Interviewer: An arginine juts from a helix of our target, a helix-turn-helix protein from Selenomonadaceae, toward the strands of an 88-residue minibinder.

The target sequence is: MANPYYQARLHAAERDTAFESRVSAGAMVGISSTRLYQIERGLQEPHRDELLIMAEVYEAPELLRYYCDMMCPVGRRLRELEEKRPLRE

The starting binder is: GLRRPEDLEIDLGDGMTLDLEREGKSLGIYFQADNGAVAIQTKASERAVRRFARHIAAIAPRFSAEELRRRVVAAARVRFPDAKIETD

This is the structural model for those sequences.
């Protein structure tokens, strides 16, 4: 799976071309284009406030779920417990 | 959606990379090193950007990451007068 922050920006770009470049997208979310690139490449992690702004501005609530599942220790543990539960039919 | 088949990542050695990505009507050029980064956005042609990349790759072995970073910025300002440049 491609990086979810990158995918969210590209999806936002389908609605508004200002999201096509990291310079203009970064201005809208308050993140430098160098840091946004690093986040999208998995070289850096967004801070929680940056994540919230990205989710709002990109209209991408799936970023919140991703963060809770993958970056938060509590969310990771909840995800692990859910994976052990029998699938509902 | 945006396409990436023309994207190009160049290993400059010593933990440094130069990455070229299409960003709509612009090209993004990203220099990454352990202690420095540069992001460049330009409307220059792909040919001009690839020539720039070949130049940086050719000089990379002669310079430290810090020196190469400064040369990346300086060369970009000369070659791409329209460019928006951010440094870390």
């Amino acid at each position: 799976m491609a990086n979810p922050y990158y995918q969210a920006r590209l999806h936002a770009a389908e609605r508004d071309t200002a999201f096509e470049s990291r310079v203009s997208a970064g201005a809208m979310v308050g993140i430098s284009s160098t840091r946004l690139y690093q986040i999208e490449r998995g070289l850096q992690e967004p801070h929680r406030d940056e994540l919230l702004i990205m989710a709002e501005v990109y209209e991408a609530p799936e970023l919140l779920r991703y963060y809770c599942d993958m970056m938060c220790p509590v969310g990771r543990r909840l995800r692990e417990l859910e994976e052990k539960r029998p699938l509902r039919e | 959606g945006l396409r990436r088949p023309e994207d190009l990542e160049i290993d400059l050695g010593d933990g440094m990379t130069l990455d070229l990505e299409r960003e709509g009507k612009s090209l993004g050029i990203y220099f990454q090193a352990d202690n420095g980064a540069v992001a460049i956005q330009t409307k220059a042609s792909e040919r001009a950007v690839r020539r720039f990349a070949r130049h940086i790759a050719a000089i990379a072995p002669r310079f430290s990451a810090e020196e190469l970073r400064r040369r990346v910025v300086a060369a970009a300002r000369v070659r791409f007068p329209d460019a928006k440049i951010e440094t870390d």

What kind of evidence do we have?

Designer: Every structure and outcome here is predicted by a model, and none is measured in an experiment. Each trial is compared with the baseline, the best design so far.

Interviewer: Is Gly36Arg likely to make the binder stickier toward the target?

Designer: Yes, it is predicted to be stickier, so it becomes the baseline. The glycine, on strand 4, has no lasting contact, and arginine only grazes target Gln38. However, binder Asn35 gains a backbone hydrogen bond to Gln38, and binder Ala37 packs there too. Those neighbours may explain the gain, although binder Gln32 stops packing against target Tyr37.

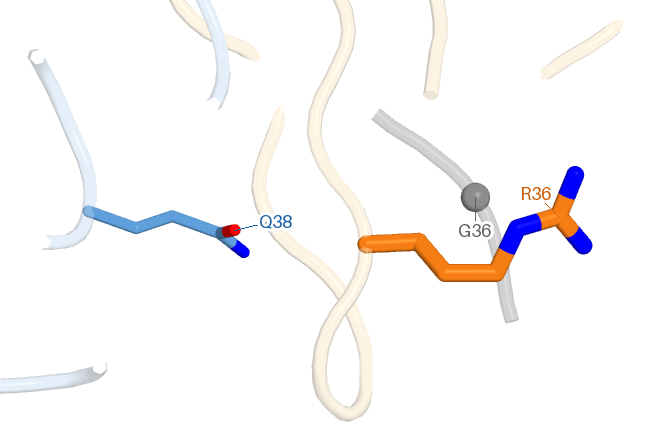
Gly36Arg, with the old residue in gray, the new side chain in orange and target Gln38 in blue. In every panel, a dashed line is a polar contact in that particular model; some don't hold up in repeat predictions, and the text doesn't count them.

Interviewer: Is the Asp7Pro variant predicted to bind more tightly, and so worth synthesizing?

Designer: Yes, likely worth it, and it carries forward. Either loop residue just brushes target Tyr6, but binder Glu21 now hydrogen-bonds to and packs against that tyrosine. Proline restricts the backbone, which may settle this region.

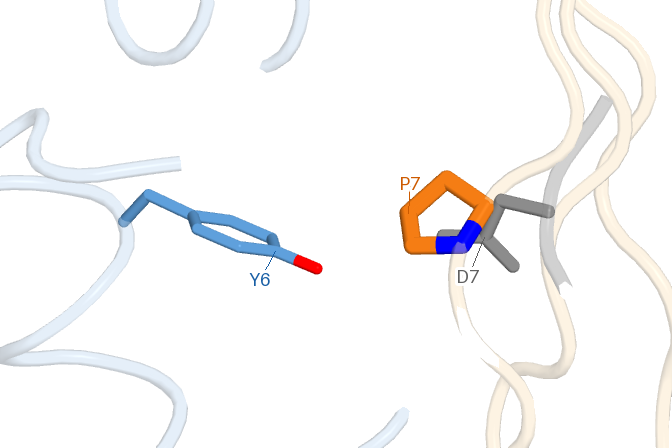
Asp7Pro beside target Tyr6.

Interviewer: If Gly24Asn goes in, is the complex more or less stable?

Designer: Far less stable in the prediction, so glycine stays. It only skims target Glu20, yet the variant cannot be placed reliably on the target. Perhaps this loop needs glycine's small size or backbone freedom.

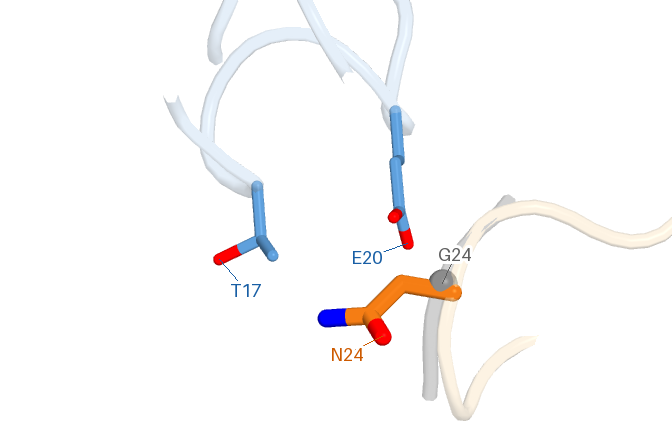
Gly24Asn with target Thr17 and Glu20.

Interviewer: Should Asp19Met make the binder stickier?

Designer: No, predicted binding is about the same, and the baseline stands. On strand 2, aspartate hydrogen-bonds to and packs against target Tyr37 and forms a salt bridge with target Arg41. Methionine lies against both, plus target Met1, so packing may compensate for the lost polar bonds.

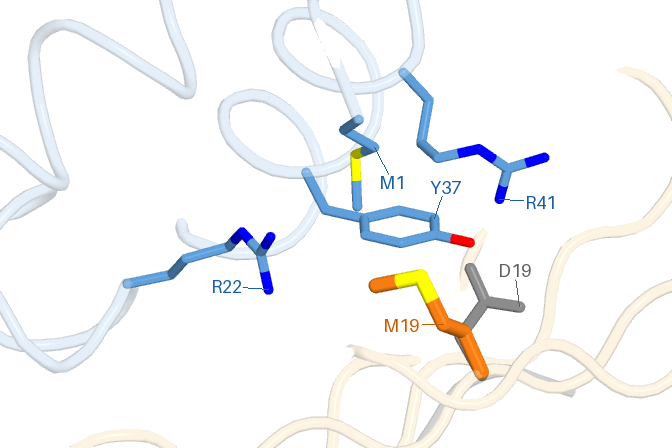
Asp19Met with target Met1, Arg22, Tyr37 and Arg41.

Interviewer: Judging by predicted affinity, is Glu23Met worth making?

Designer: No, it is expected to bind far worse. This strand 2 glutamate rests against target Ser21 and Arg22, hydrogen-bonding to the arginine's backbone and pairing with its charge. Methionine yields no dependable bound arrangement, plausibly because it cannot replace those polar bonds.

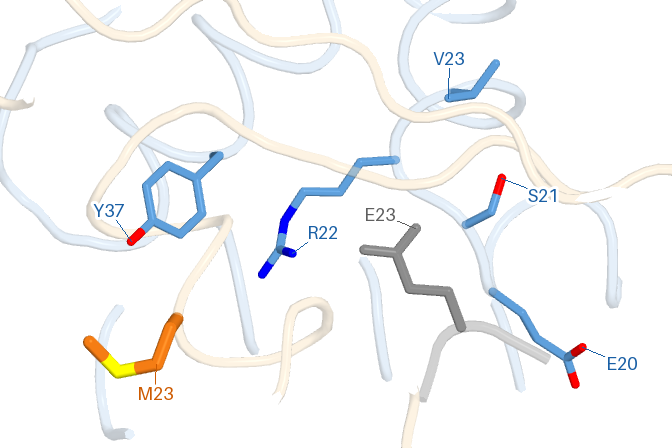
Glu23Met laid onto the baseline's pose, with target Glu20, Ser21, Arg22, Val23 and Tyr37.

Interviewer: With Asp88Asn, is the complex more or less stable?

Designer: Predicted to be more stable, making this the baseline. In the preceding design, the terminal aspartate simply packs against target Thr34. Asparagine keeps that contact and hydrogen-bonds to target Thr34 and Gln38, though binder Glu86 loses its packing with target Ser33. An amide both donates and accepts hydrogen bonds, which may suit this polar patch.

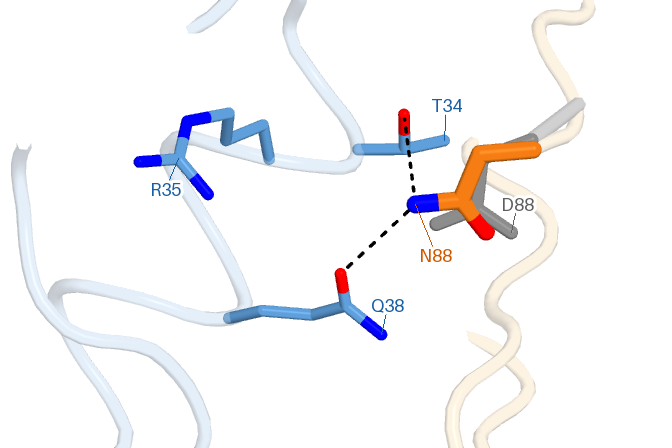
Asp88Asn with target Thr34, Arg35 and Gln38.

Interviewer: Is Tyr30Met likely to give a stickier binder?

Designer: No, it is predicted to be much less sticky. From strand 3, tyrosine packs against target Arg22 and Tyr37 and hydrogen-bonds to Arg22. Methionine keeps the packing without the bond, while binder Ala39 loses contact with target Ser33 and Thr34. Packing alone seems insufficient here.

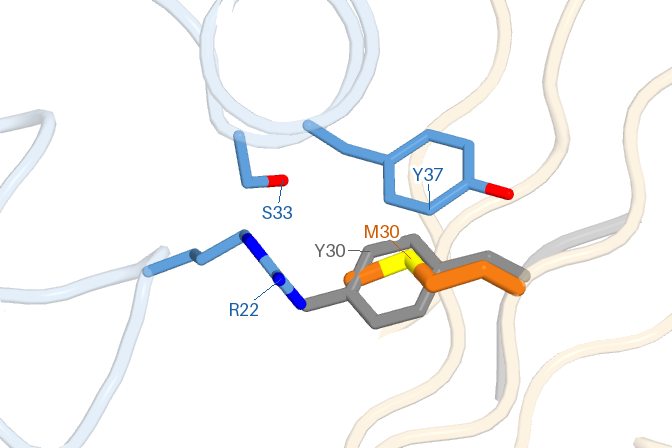
Tyr30Met with target Arg22, Ser33 and Tyr37.

Interviewer: Does Pro7Gln merit synthesis?

Designer: No, it is predicted to bind worse, so proline remains. The faint contact with target Tyr6 disappears. That explains little, but proline's advantage over both aspartate and glutamine fits a benefit from loop rigidity.

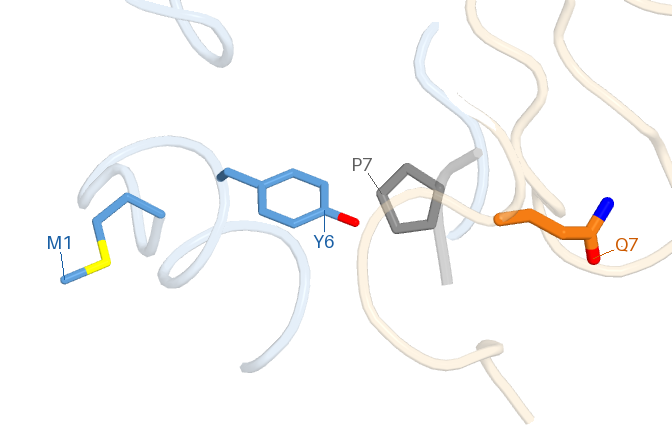
Pro7Gln with target Met1 and Tyr6.

Interviewer: Does Ala39Leu leave the complex more or less stable?

Designer: Less stable, as modelled. Alanine on strand 4 sits against target Ser33 and Thr34, whereas leucine only grazes them and target Val23. Binder Glu23 gains a hydrogen bond to target Ser21, but binder Glu21 loses target Tyr6 and Arg9. The extra bulk may shift the whole fit.

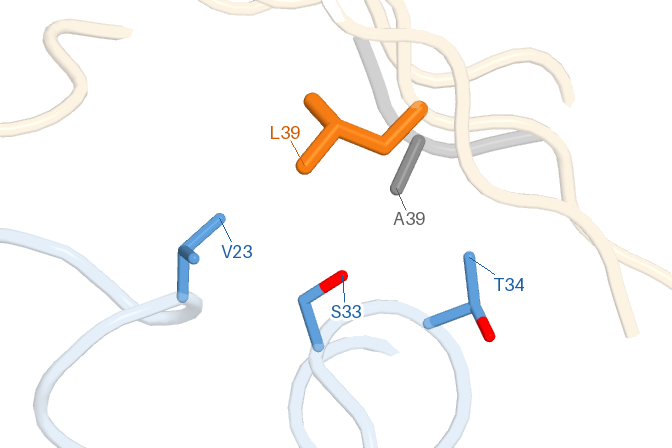
Ala39Leu with target Val23, Ser33 and Thr34.

Interviewer: Is the binder likely to be stickier with Val78Gln?

Designer: Yes, it is expected to be stickier, and the substitution joins the baseline. Neither residue, on helix 2, keeps contact with the target. Binder Glu86 gains packing against target Ser32 and Thr34, but the contacts do not explain how the substitution brings this about.

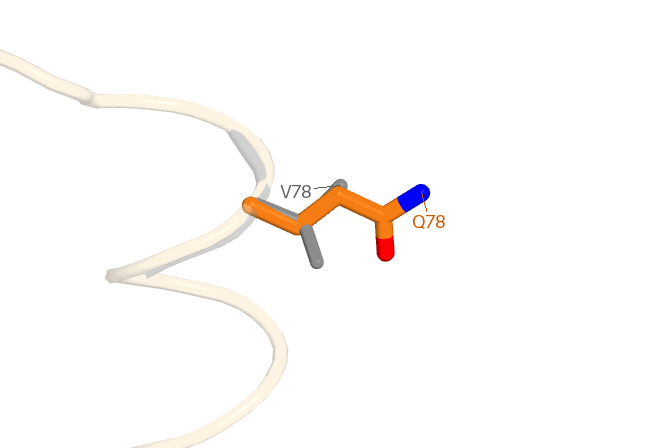
Val78Gln, with no target residue near enough to draw.

Interviewer: Going by computed binding strength, is Glu21Leu worth synthesizing?

Designer: No, it is predicted to bind much worse. This strand 2 glutamate forms salt bridges with target Arg9 and Arg22, besides bonding to and packing against target Tyr6. Leucine hardly reaches Tyr6 and Arg22, and binder Tyr30 loses its hydrogen bond to Arg22. New packing between binder Ala37 and target Tyr37 apparently cannot replace that polar network.

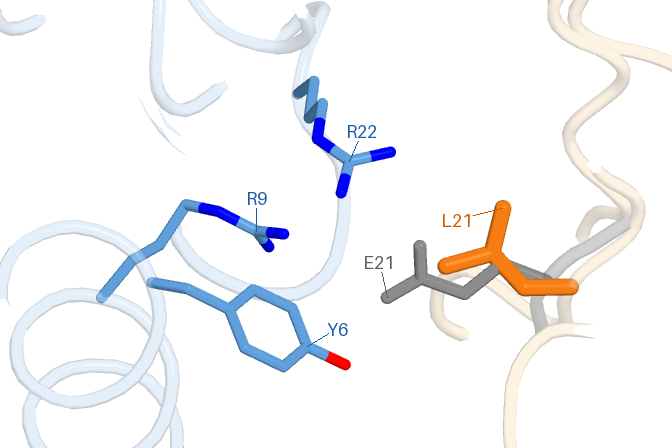
Glu21Leu with target Tyr6, Arg9 and Arg22.

Interviewer: If Glu23Lys goes in, what happens to the complex's stability?

Designer: It is predicted to fall sharply. Glutamate's bonds to target Arg22 vanish, and lysine, resting against target Glu20, brings positive charge near target Arg9 and Arg22. Binder Glu21 loses target Tyr6, although binder Thr17 gains a hydrogen bond to target Arg41. Repulsion may contribute, but neutral methionine also fares badly, suggesting that losing the acid matters in itself.

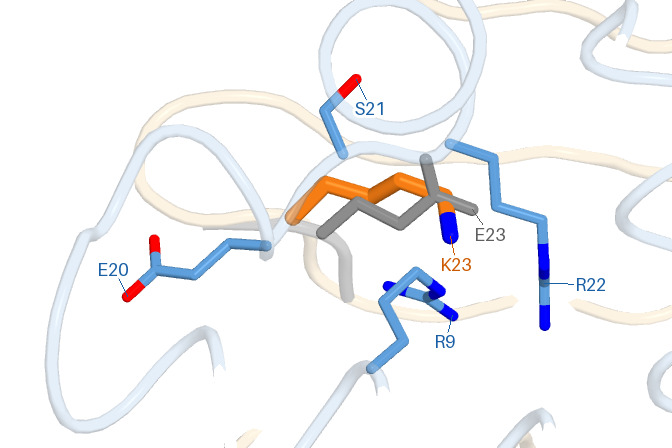
Glu23Lys with target Arg9, Glu20, Ser21 and Arg22.

Interviewer: Should Tyr30Val make the binder stickier?

Designer: No, it is modelled as less sticky. Valine retains target Tyr37 but no longer reaches target Arg22. Binder Gln32 gains packing against Tyr37, while binder Ala37 loses target Gln38 and binder Ala39 loses target Ser33. As with methionine, the missing hydrogen bond may matter.

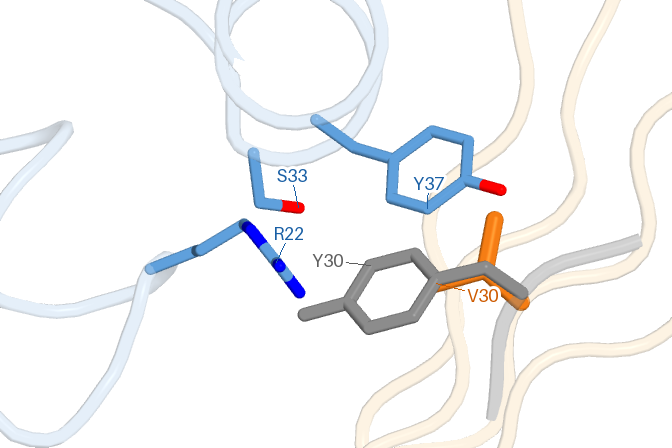
Tyr30Val with target Arg22, Ser33 and Tyr37.

Interviewer: Is Glu9Arg worth making?

Designer: Probably not; predicted binding looks unchanged, so the baseline stays. Its strand 1 glutamate has no persistent target contact. Arginine packs against target Arg41 despite their like charges. Binder Thr17 gains packing and a hydrogen bond there, while binder Asp19 loses its salt bridge, so the effects may cancel.

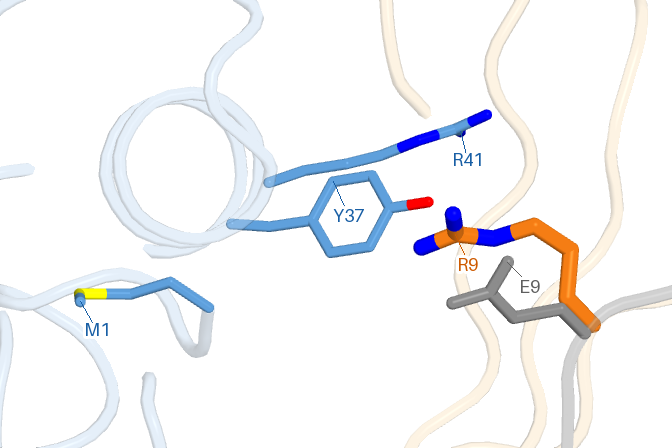
Glu9Arg with target Met1, Tyr37 and Arg41.

Interviewer: Is the complex more or less stable with Tyr30Gln?

Designer: Much less stable, by prediction. Glutamine keeps only the packing against target Tyr37, losing target Arg22. Binder Glu21 also loses its salt bridge to target Arg9, and binder Ala39 leaves target Ser33 and Thr34. Polarity alone seems no substitute for tyrosine's reach and shape. The contacts do not settle why valine costs less than glutamine or methionine.

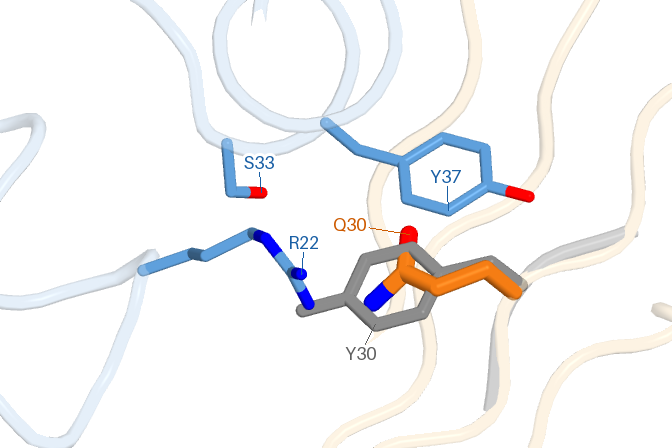
Tyr30Gln with target Arg22, Ser33 and Tyr37.

Interviewer: Is Asn88His likely to make the binder stickier?

Designer: No, it is expected to be far less sticky. Histidine still lies against target Thr34 but loses the hydrogen bonds to target Thr34 and Gln38, while binder Glu23 gains packing against target Arg22. Like aspartate, it seems unable to match the amide's bonding pattern.

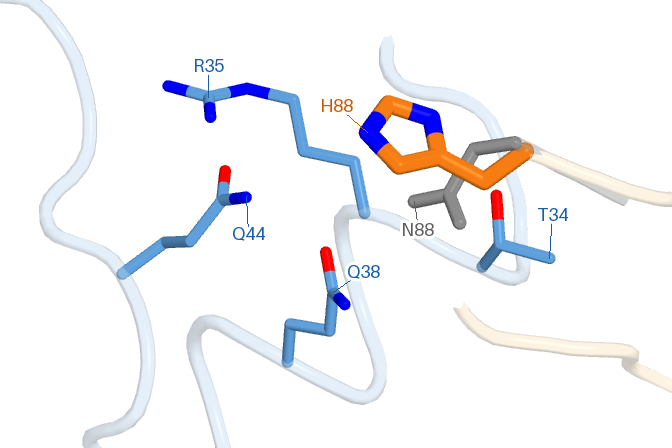
Asn88His with target Thr34, Arg35, Gln38 and Gln44.

Interviewer: Which design ranks best overall?

Designer: Asp7Pro+Gly36Arg+Val78Gln+Asp88Asn, which is predicted to bind far better than the start and has a confidently modelled interface.

Its sequence is: GLRRPEPLEIDLGDGMTLDLEREGKSLGIYFQADNRAVAIQTKASERAVRRFARHIAAIAPRFSAEELRRRVVAAARQRFPDAKIETN

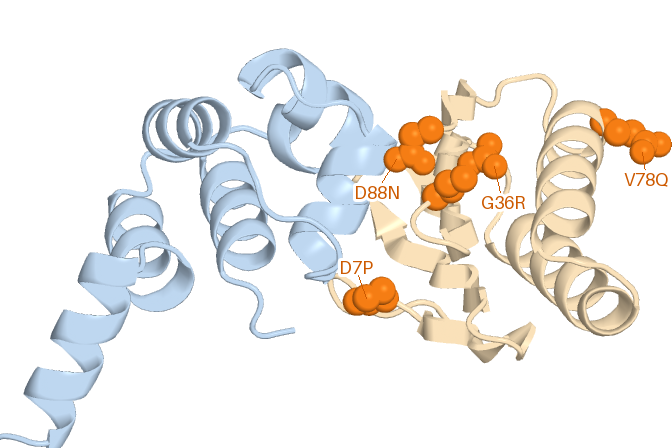
The final complex, with the target pale blue, the binder pale orange and side chains differing from the start as orange spheres.

Interviewer: What does this target want from a binder?

Designer: The predictions favor surrounding target Arg22 with glutamates at binder positions 21 and 23 and a hydrogen-bonding tyrosine at 30. They favor a small alanine at 39 against target Ser33 and Thr34, and asparagine's amide at 88 for target Thr34 and Gln38.

In the binder, Pro7, Gly24, Arg36 and Gln78 appear to help indirectly, while position 19 tolerates methionine and position 9 arginine. The predictions argue against removing either glutamate near target Arg22, putting positive charge at 23, replacing Gly24 or Tyr30, adding bulk at 39, or giving up the amide at 88.